Side-chain substitutions in a nanobody directed at a cyclophilin-like protein

The target is a cyclophilin TM1367-like domain-containing protein from Nitrososphaerota, with the sequence: MSLSRIPVRIEVEGVGSFEGELIRFYAPMTVRALLNMLPIGGAIALWDYAIYFQIELSRGAEKIVRRIKPGDILYWPPGSCIALAFSEASPPAQMVKIGEYKGDYERLRGARAGARIRISKL

The starting binder is a nanobody (VHH) of 124 residues: QVQLVESGGGLVQAGGSLRLSCAASGFTVRFYAMGWYRQAPGKQRELVAAITSDGTTNYGDSVKGRFTISRGNAKNTVYLQMNSLSVEDTAVYYCARLEVRPSSGKITFDVEYWGQGTQVTVSS

Computed backbone of the complex, before any changes:
Amino acid sequence: MSLSRIPVRIEVEGVGSFEGELIRFYAPMTVRALLNMLPIGGAIALWDYAIYFQIELSRGAEKIVRRIKPGDILYWPPGSCIALAFSEASPPAQMVKIGEYKGDYERLRGARAGARIRISKL
Amino acid sequence: QVQLVESGGGLVQAGGSLRLSCAASGFTVRFYAMGWYRQAPGKQRELVAAITSDGTTNYGDSVKGRFTISRGNAKNTVYLQMNSLSVEDTAVYYCARLEVRPSSGKITFDVEYWGQGTQVTVSS
């Protein structure tokens, strides 16, 4: 399948669900790898601007972001993790945007560490 | 169950070299940050070297240029090559699995699991 934007459902325990897209042109090889791994998920942890969870993907950064924005779906190679941003922030080195999600970002700010997240293809 | 087992420690003359190995089980080292710490007598445990999942390395100032961290993904093992050893390098060396946290301007590490340790003794 070669769609440029791949719809996904994001389910976060204790928060609810969101719709989003993985977007190939931000990071073509990373998105391809992630599509072959869906569904992905795990226990979340928290940053000041995002929730994140580790995945078994070891890739170098493709195009890095200049700015993190609410609604970004991100891959961070140093931690081998996926992040969902709910606030604007300056990115750490090597942060890669891989897609976007829609909804009330404040709902994610209330997520608890250890809650389960699942991202699956729509 | 996560398990980290160090080997390769021992007695070495100043100016010599040693290679430490850390065999991991219960997880795949490729997907985690891994590190080496050391504790000299009477001192606190300190970071010697770290390698992140993407292969970026970090070294303590006193070992830069002399020590090299690497991993053998096929053997699920992390290595520390130690060259130009001096008496000040005498310590118990610990392998660790690390959690990497991004923060404004830098990366920080938290130790999730410790190995048992292996003694390195450098004689003059």
């Amino acid at each position: 399948m070669s769609l440029s934007r791949i719809p996904v459902r994001i389910e976060v325990e204790g928060v609810g669900s969101f719709e989003g897209e993985l977007i190939r042109f931000y990071a073509p090889m990373t998105v391809r790898a992630l599509l072959n791994m869906l569904p992905i998920g795990g226990a979340i942890a928290l940053w000041d601007y995002a929730i994140y969870f580790q995945i078994e993907l070891s890739r170098g950064a493709e195009k890095i972001v200049r700015r993190i924005k609410p609604g970004d779906i991100l891959y961070w190679p140093p931690g081998s993790c996926i992040a969902l941003a709910f606030s604007e922030a300056s990115p750490p080195a090597q942060m890669v945007k891989i897609g976007e999600y829609k909804g009330d970002y404040e709902r994610l700010r209330g997520a608890r560490a250890g809650a389960r997240i699942r991202i699956s293809k729509l | 169950q996560v398990q980290l087992v160090e080997s390769g420690g021992g007695l070495v003359q100043a100016g010599g070299s040693l290679r430490l190995s850390c065999a991991a089980s219960g997880f795949t080292v490729r997907f985690y940050a891994m590190g080496w710490y050391r504790q000299a007598p009477g001192k606190q445990r300190e970071l010697v070297a770290a390698i992140t999942s993407d292969g970026t390395t970090n070294y303590g100032d006193s070992v830069k240029g002399r020590f090299t961290i690497s991993r053998g993904n096929a053997k699920n093992t992390v290595y520390l090559q130690m060259n130009s050893l001096s008496v000040e390098d005498t310590a118990v060396y610990y392998c660790a699995r690390l959690e990497v946290r991004p923060s404004s301007g830098k990366i920080t590490f938290d130790v999730e699991y410790w190995g048992q340790g292996t003694q390195v003794t450098v004689s003059s």

All structures and binding effects described here are computed, and none has been measured. Residues are numbered sequentially along each chain, without an antibody numbering scheme.

The site combines a helical stretch of the target, P77 to G79, with strand residues including W47, Y52, Q54 and W76 and with neighbouring loops. In the binder's CDR1, R30, F31 and Y32 lie along target Q54 and E56 to S58. In CDR2, T52, S53 and D54 gather around target P78, with hydrogen bonds to S58, P78 and Q94. In CDR3, E99 hydrogen-bonds to target Y52, while V100, P102 and I107 rest against target W76. Each trial modifies the baseline, the best design so far, and is compared with it.

Trial 1 changes F to K at position 31, and predicted binding is much weaker. The phenylalanine lies against target E56, L57 and S58, and its backbone hydrogen-bonds to Q54. The lysine variant cannot be placed reliably, so it is only an inference that a flexible, charged chain replaces the ring poorly. F31 stays.

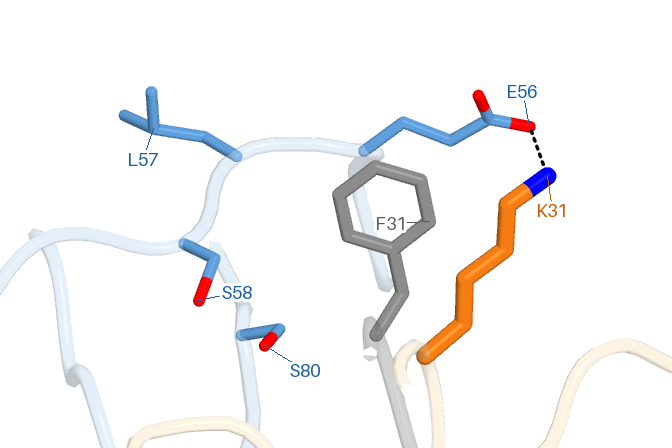
F to K at binder position 31, with the old side chain gray, the new one orange, and target E56, L57, S58 and S80 blue. Each close-up shows one of several predicted models, with close polar atoms joined by dashes; the text counts only contacts that most of the models share.

In trial 2, F to E at position 31 sharply decreases predicted affinity and is discarded. Again no dependable pose emerges. Repulsion from target E56 could contribute, but since both charges fare badly, losing the ring's packing is the simpler explanation.

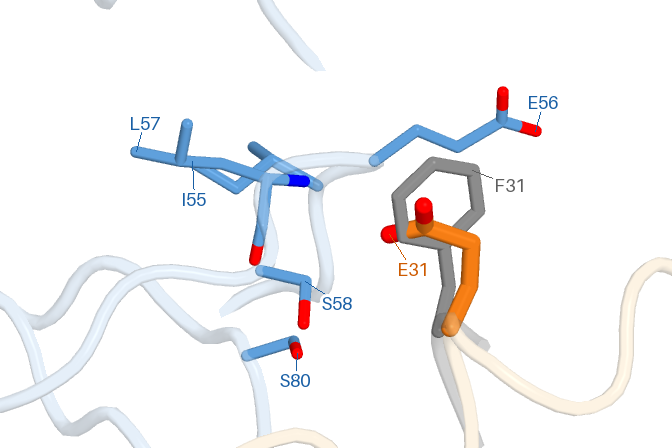
F to E at binder position 31, beside target I55, E56, L57, S58 and S80.

Trial 3 pairs F to V at position 31 with R to Y at position 101, giving far weaker predicted binding and leaving the baseline unchanged. R101, in CDR3, only grazes target Y52 and W76, and the variant's placement is uncertain. Valine may be too small to replace the ring, although the effects of the two substitutions cannot be separated.

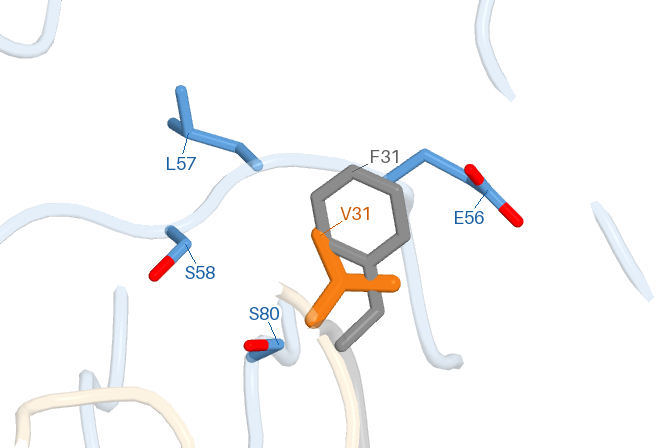
F to V at binder position 31, with target E56, L57, S58 and S80.

Trial 4 combines A to V at position 33 with P to L at position 102, and predicted affinity increases. In CDR1, V33 brushes target P78, where alanine has no lasting contact. L102 keeps the proline's contacts with target W47, W76 and P92, reaches Y49, and forms a backbone-to-backbone hydrogen bond with D48. Leucine plausibly suits this aromatic patch, and unlike proline it has a backbone NH to donate. Elsewhere, the binder's V100 backbone bonds to target W47 and its I107 meets target P92, while its S53 loses the bond to target S58. Both substitutions enter the baseline, with the credit undivided.

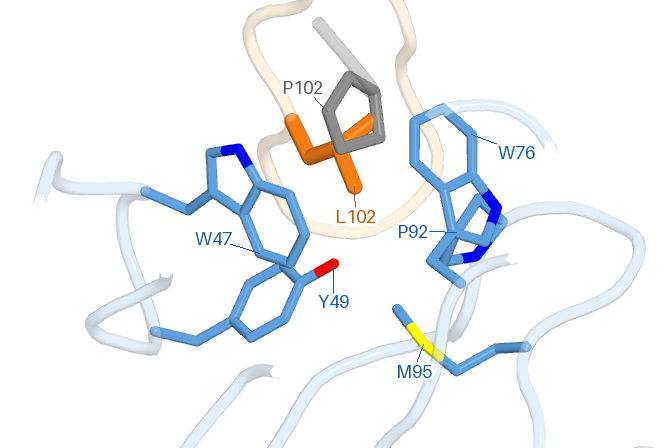
P to L at binder position 102, among target W47, Y49, W76, P92 and M95.

With F to K at position 31 and L to N at position 102, trial 5 shows a large decrease in predicted affinity. No reliable complex is obtained, and neither substitution is kept. Polar asparagine may fit the leucine's aromatic surroundings poorly, but K31 is already damaging alone and could explain the result.

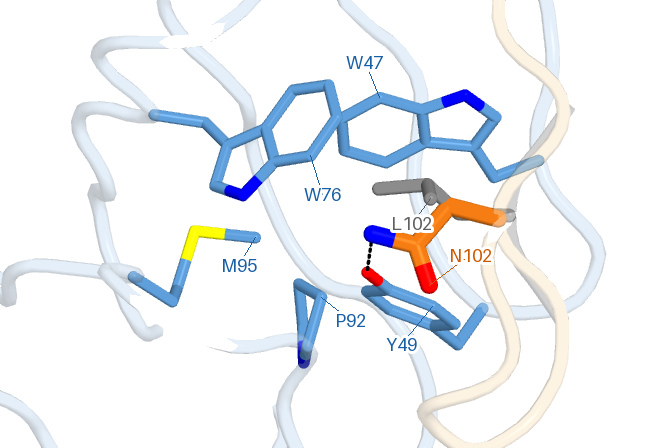
L to N at binder position 102, among target W47, Y49, W76, P92 and M95.

Trial 6 makes V to T at position 33 and V to L at position 100; modelled binding is much weaker, so both valines remain. In the baseline they sit by target P78 and W76 respectively. Added polarity at 33 or added bulk at 100 might be responsible, but there is no trustworthy pose to distinguish them.

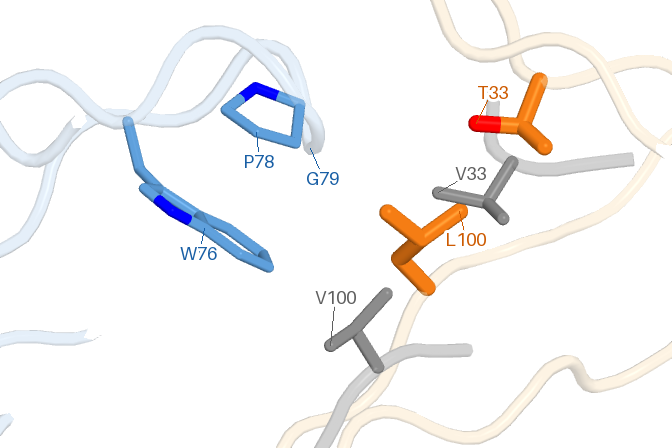
V to L at binder position 100 and V to T at position 33, with target W76, P78 and G79.

In trial 7, T to Y at position 56 strengthens predicted binding. The CDR2 threonine scarcely reaches target Q94, whereas tyrosine lies against it and forms a hydrogen bond, presumably helped by its greater length. Binder S53 also gains contact with target S80. Y56 is carried forward.

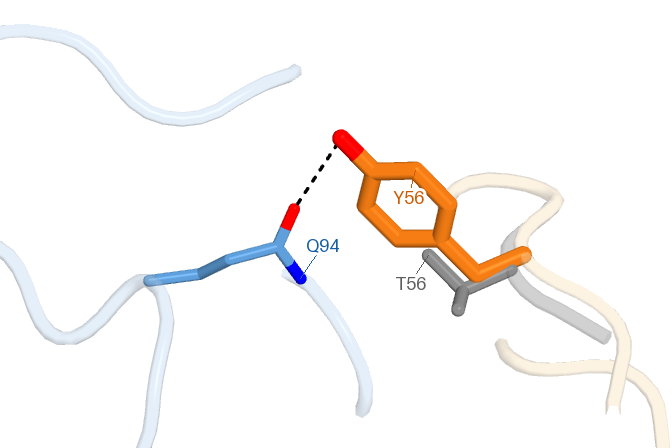
T to Y at binder position 56, beside target Q94.

Trial 8 changes D to S at position 54, and predicted affinity falls steeply. Aspartate touches target P77 and P78, but serine retains only P77, and binder S53 loses its contact with target S80. The shorter side chain probably covers the helical stretch less well, though the lost charge may also matter. D54 is retained.

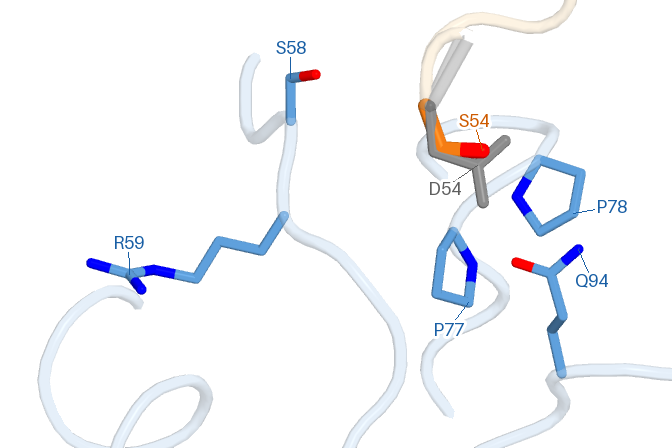
D to S at binder position 54, with target S58, R59, P77, P78 and Q94.

Trial 9, V to Y at position 100, yields weaker predicted binding and is not adopted. Tyrosine keeps contact with target W76 and adds P78, but the backbone hydrogen bond to W47 disappears, as does the packing of binder L102 against target P92. The large ring may shift CDR3 out of its favoured position.

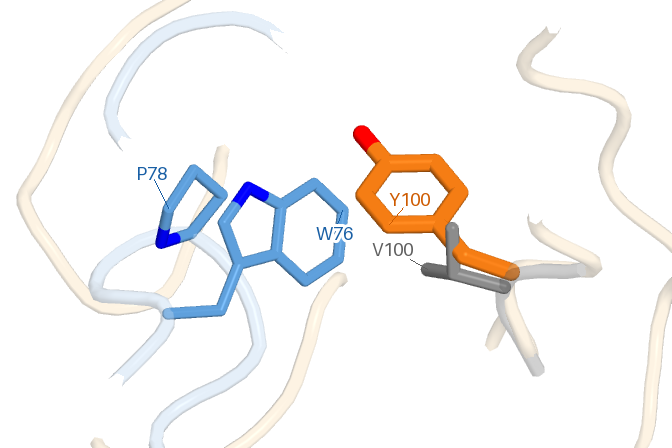
V to Y at binder position 100, with target W76 and P78.

In trial 10, S to N at position 53 greatly decreases predicted affinity. The serine, which stays, sits against target S80 and shares a backbone hydrogen bond with P78. The variant has no convincing pose, and one possibility is that this close approach leaves too little room for asparagine.

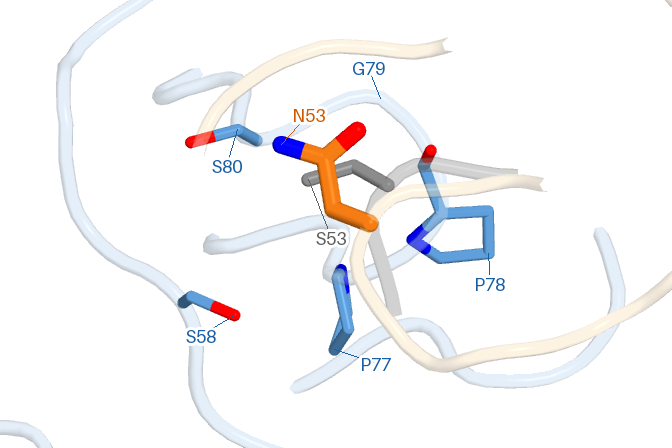
S to N at binder position 53, near target S58, P77, P78, G79 and S80.

Trial 11 changes I to W at position 107, leaving predicted binding about the same. Isoleucine contacts target P92, while tryptophan lies against W76 and P78 instead. One nonpolar patch seems to be traded for another, and the baseline keeps I107.

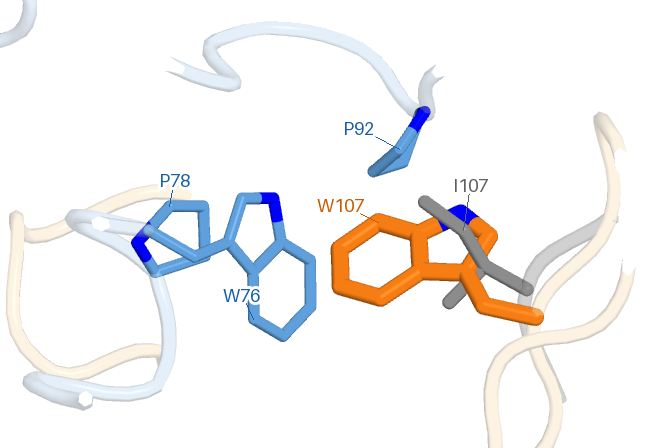
I to W at binder position 107, with target W76, P78 and P92.

For S to L at position 53, in trial 12, predicted binding is far weaker and the substitution is dropped. The serine's contacts with target P78 and S80 give way to an uncertain pose. Since polar asparagine and nonpolar leucine both fare badly, size is a likelier constraint than polarity.

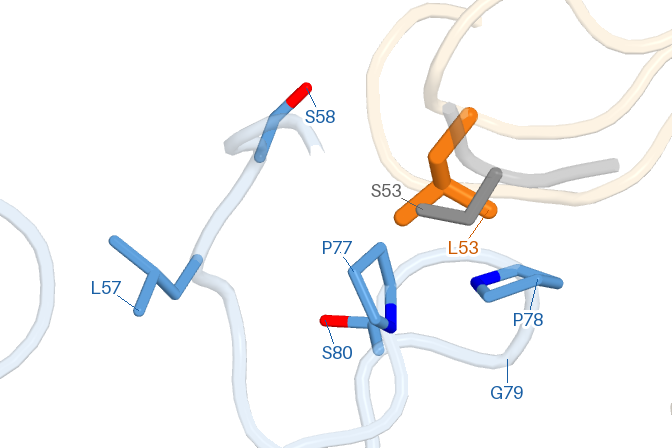
S to L at binder position 53, near target L57, S58 and P77 to S80.

Trial 13 introduces V to P at position 100 and I to V at position 107, and predicted affinity increases greatly. P100 preserves the backbone hydrogen bond to target W47 and the contact with W76, and adds both packing and a backbone hydrogen bond with Y52. V107 touches target W76 as well as P92. Proline may hold CDR3 in a suitable shape while offering its ring to the aromatic residues, but this trial does not isolate its share. The gain comes despite lost packing of binder S53 on target S80 and of binder Y56 on target Q94. Both substitutions join the baseline.

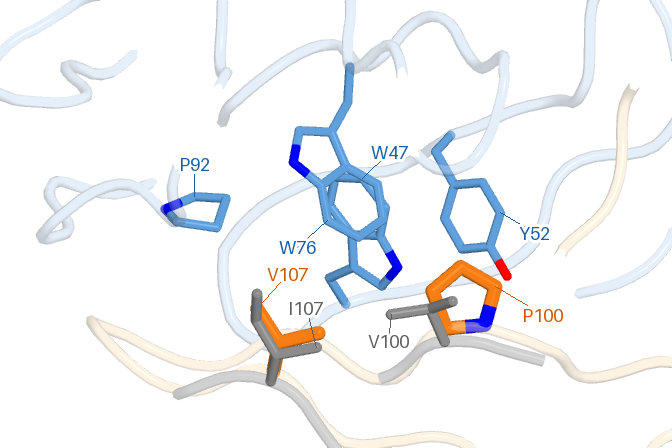
V to P at binder position 100 and I to V at position 107, with target W47, Y52, W76 and P92.

Trial 14 applies E to R at position 99 and P to V at position 100. Predicted binding is weaker, and the baseline stands. E99 by now only skims target A45 and Y52, and arginine skims Y52 alone. Valine loses the proline's interactions with target Y52, and binder V107 comes away from target W76 and P92. This supports a role for proline in organizing the loop, although the charge reversal may contribute.

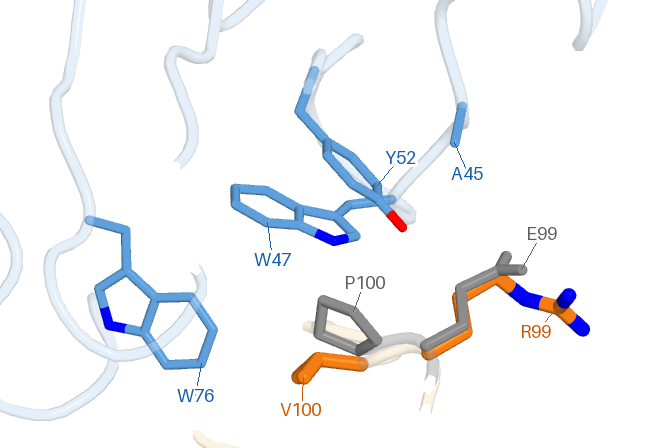
P to V at binder position 100 and E to R at position 99, with target A45, W47, Y52 and W76.

In trial 15, D to V at position 54 and G to H at position 105 together cause a large drop in predicted affinity. Valine, like serine earlier, keeps target P77 but loses P78. In CDR3, the glycine's backbone hydrogen bond with target S90 becomes a glancing contact from histidine. New hydrogen bonds from binder S53 to target S58, P77 and S80 evidently do not compensate. Either substitution could be responsible, and both are set aside.

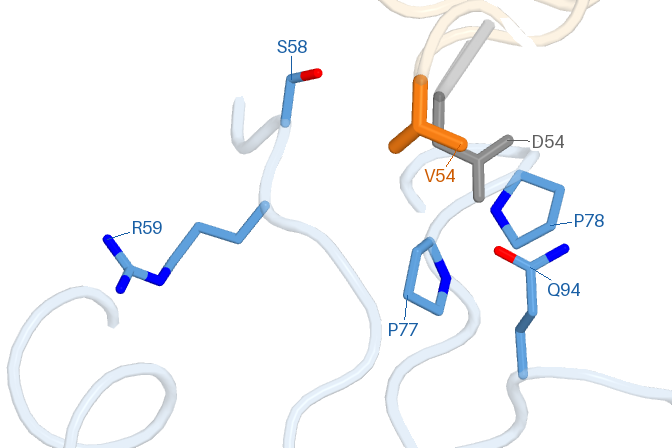
D to V at binder position 54, with target S58, R59, P77, P78 and Q94.

Trial 16 couples E to P at position 99 with P to V at position 100, and computed binding is much weaker. The variant cannot be positioned with confidence and is rejected. Beyond removing the ring that meets target Y52, moving proline one place earlier may impose an unsuitable backbone shape.

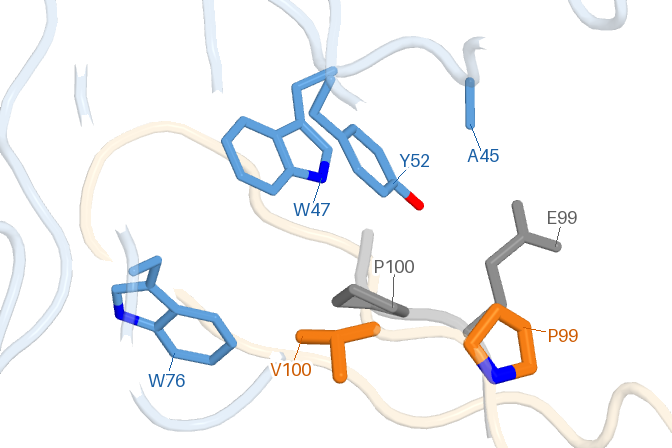
P to V at binder position 100 and E to P at position 99, with target A45, W47, Y52 and W76.

Trial 17 tests V to T at position 33 alone, and predicted affinity decreases sharply. Valine lightly touches target P78 and G79, and threonine only P78. Binder F31 loses its backbone hydrogen bond to target Q54, while binder Y56 regains packing on target Q94. These modest shifts do not fully explain so large an effect; burying a hydroxyl without a partner might. V33 remains.

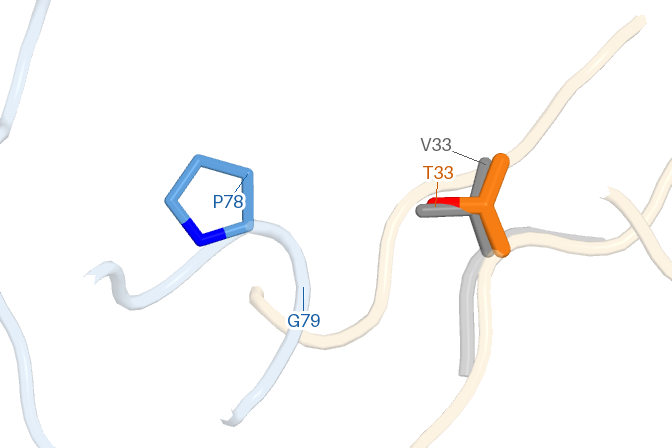
V to T at binder position 33, beside target P78 and G79.

In trial 18, Y to F at position 56 leaves predicted affinity essentially unchanged. In this baseline tyrosine makes only slight contact with target Q94, and phenylalanine rests against it. The hydroxyl thus appears dispensable, suggesting that the ring is the useful part. Y56 is kept.

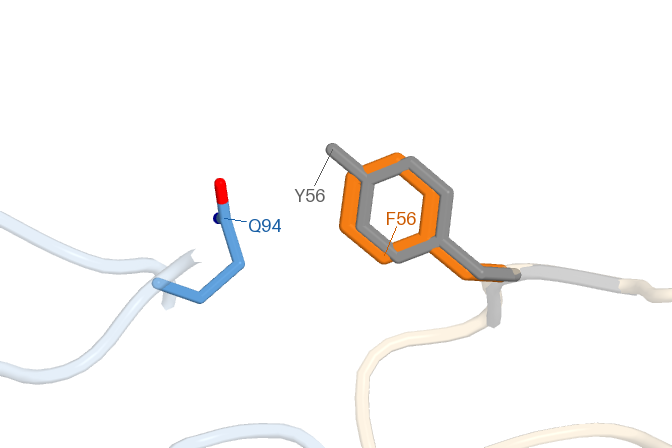
Y to F at binder position 56, beside target Q94.

The best design overall comes from trial 13 and differs from the start by V33, Y56, P100, L102 and V107. Its interface is modelled with confidence, and its predicted binding is far stronger than that of the starting nanobody. Its sequence is: QVQLVESGGGLVQAGGSLRLSCAASGFTVRFYVMGWYRQAPGKQRELVAAITSDGYTNYGDSVKGRFTISRGNAKNTVYLQMNSLSVEDTAVYYCARLEPRLSSGKVTFDVEYWGQGTQVTVSS

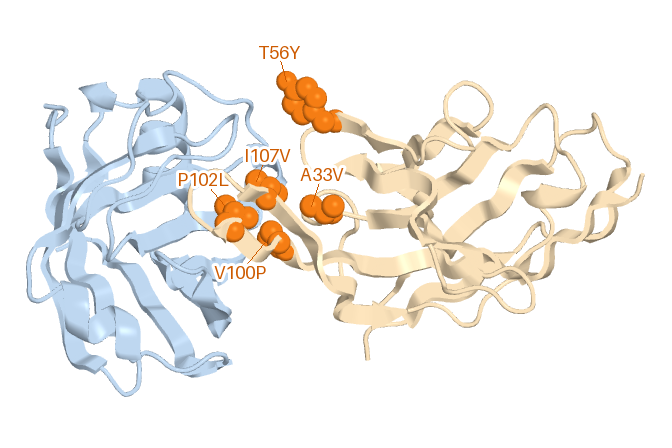
The whole final complex, with the target pale blue, the binder pale orange, and side chains that differ from the start as orange spheres.

Against this target, the predictions favour a CDR3 that lays moderately sized nonpolar side chains on target W47, Y49, Y52, W76 and P92. Binder P100, L102 and V107 supply these, while the backbone at 100, 102 and 105 hydrogen-bonds to target W47, Y52, D48 and S90. Around target P77 to S80, the preferred binder residues are a small serine at 53, aspartate at 54 and nonpolar valine at 33. Phenylalanine at 31 covers target E56 and L57, and either tyrosine or phenylalanine serves at 56, near target Q94. The predictions argue against charge at 31, threonine at 33, larger side chains at 53, replacing the aspartate at 54 and bulk at 100, whereas position 107 accepts tryptophan without apparent benefit.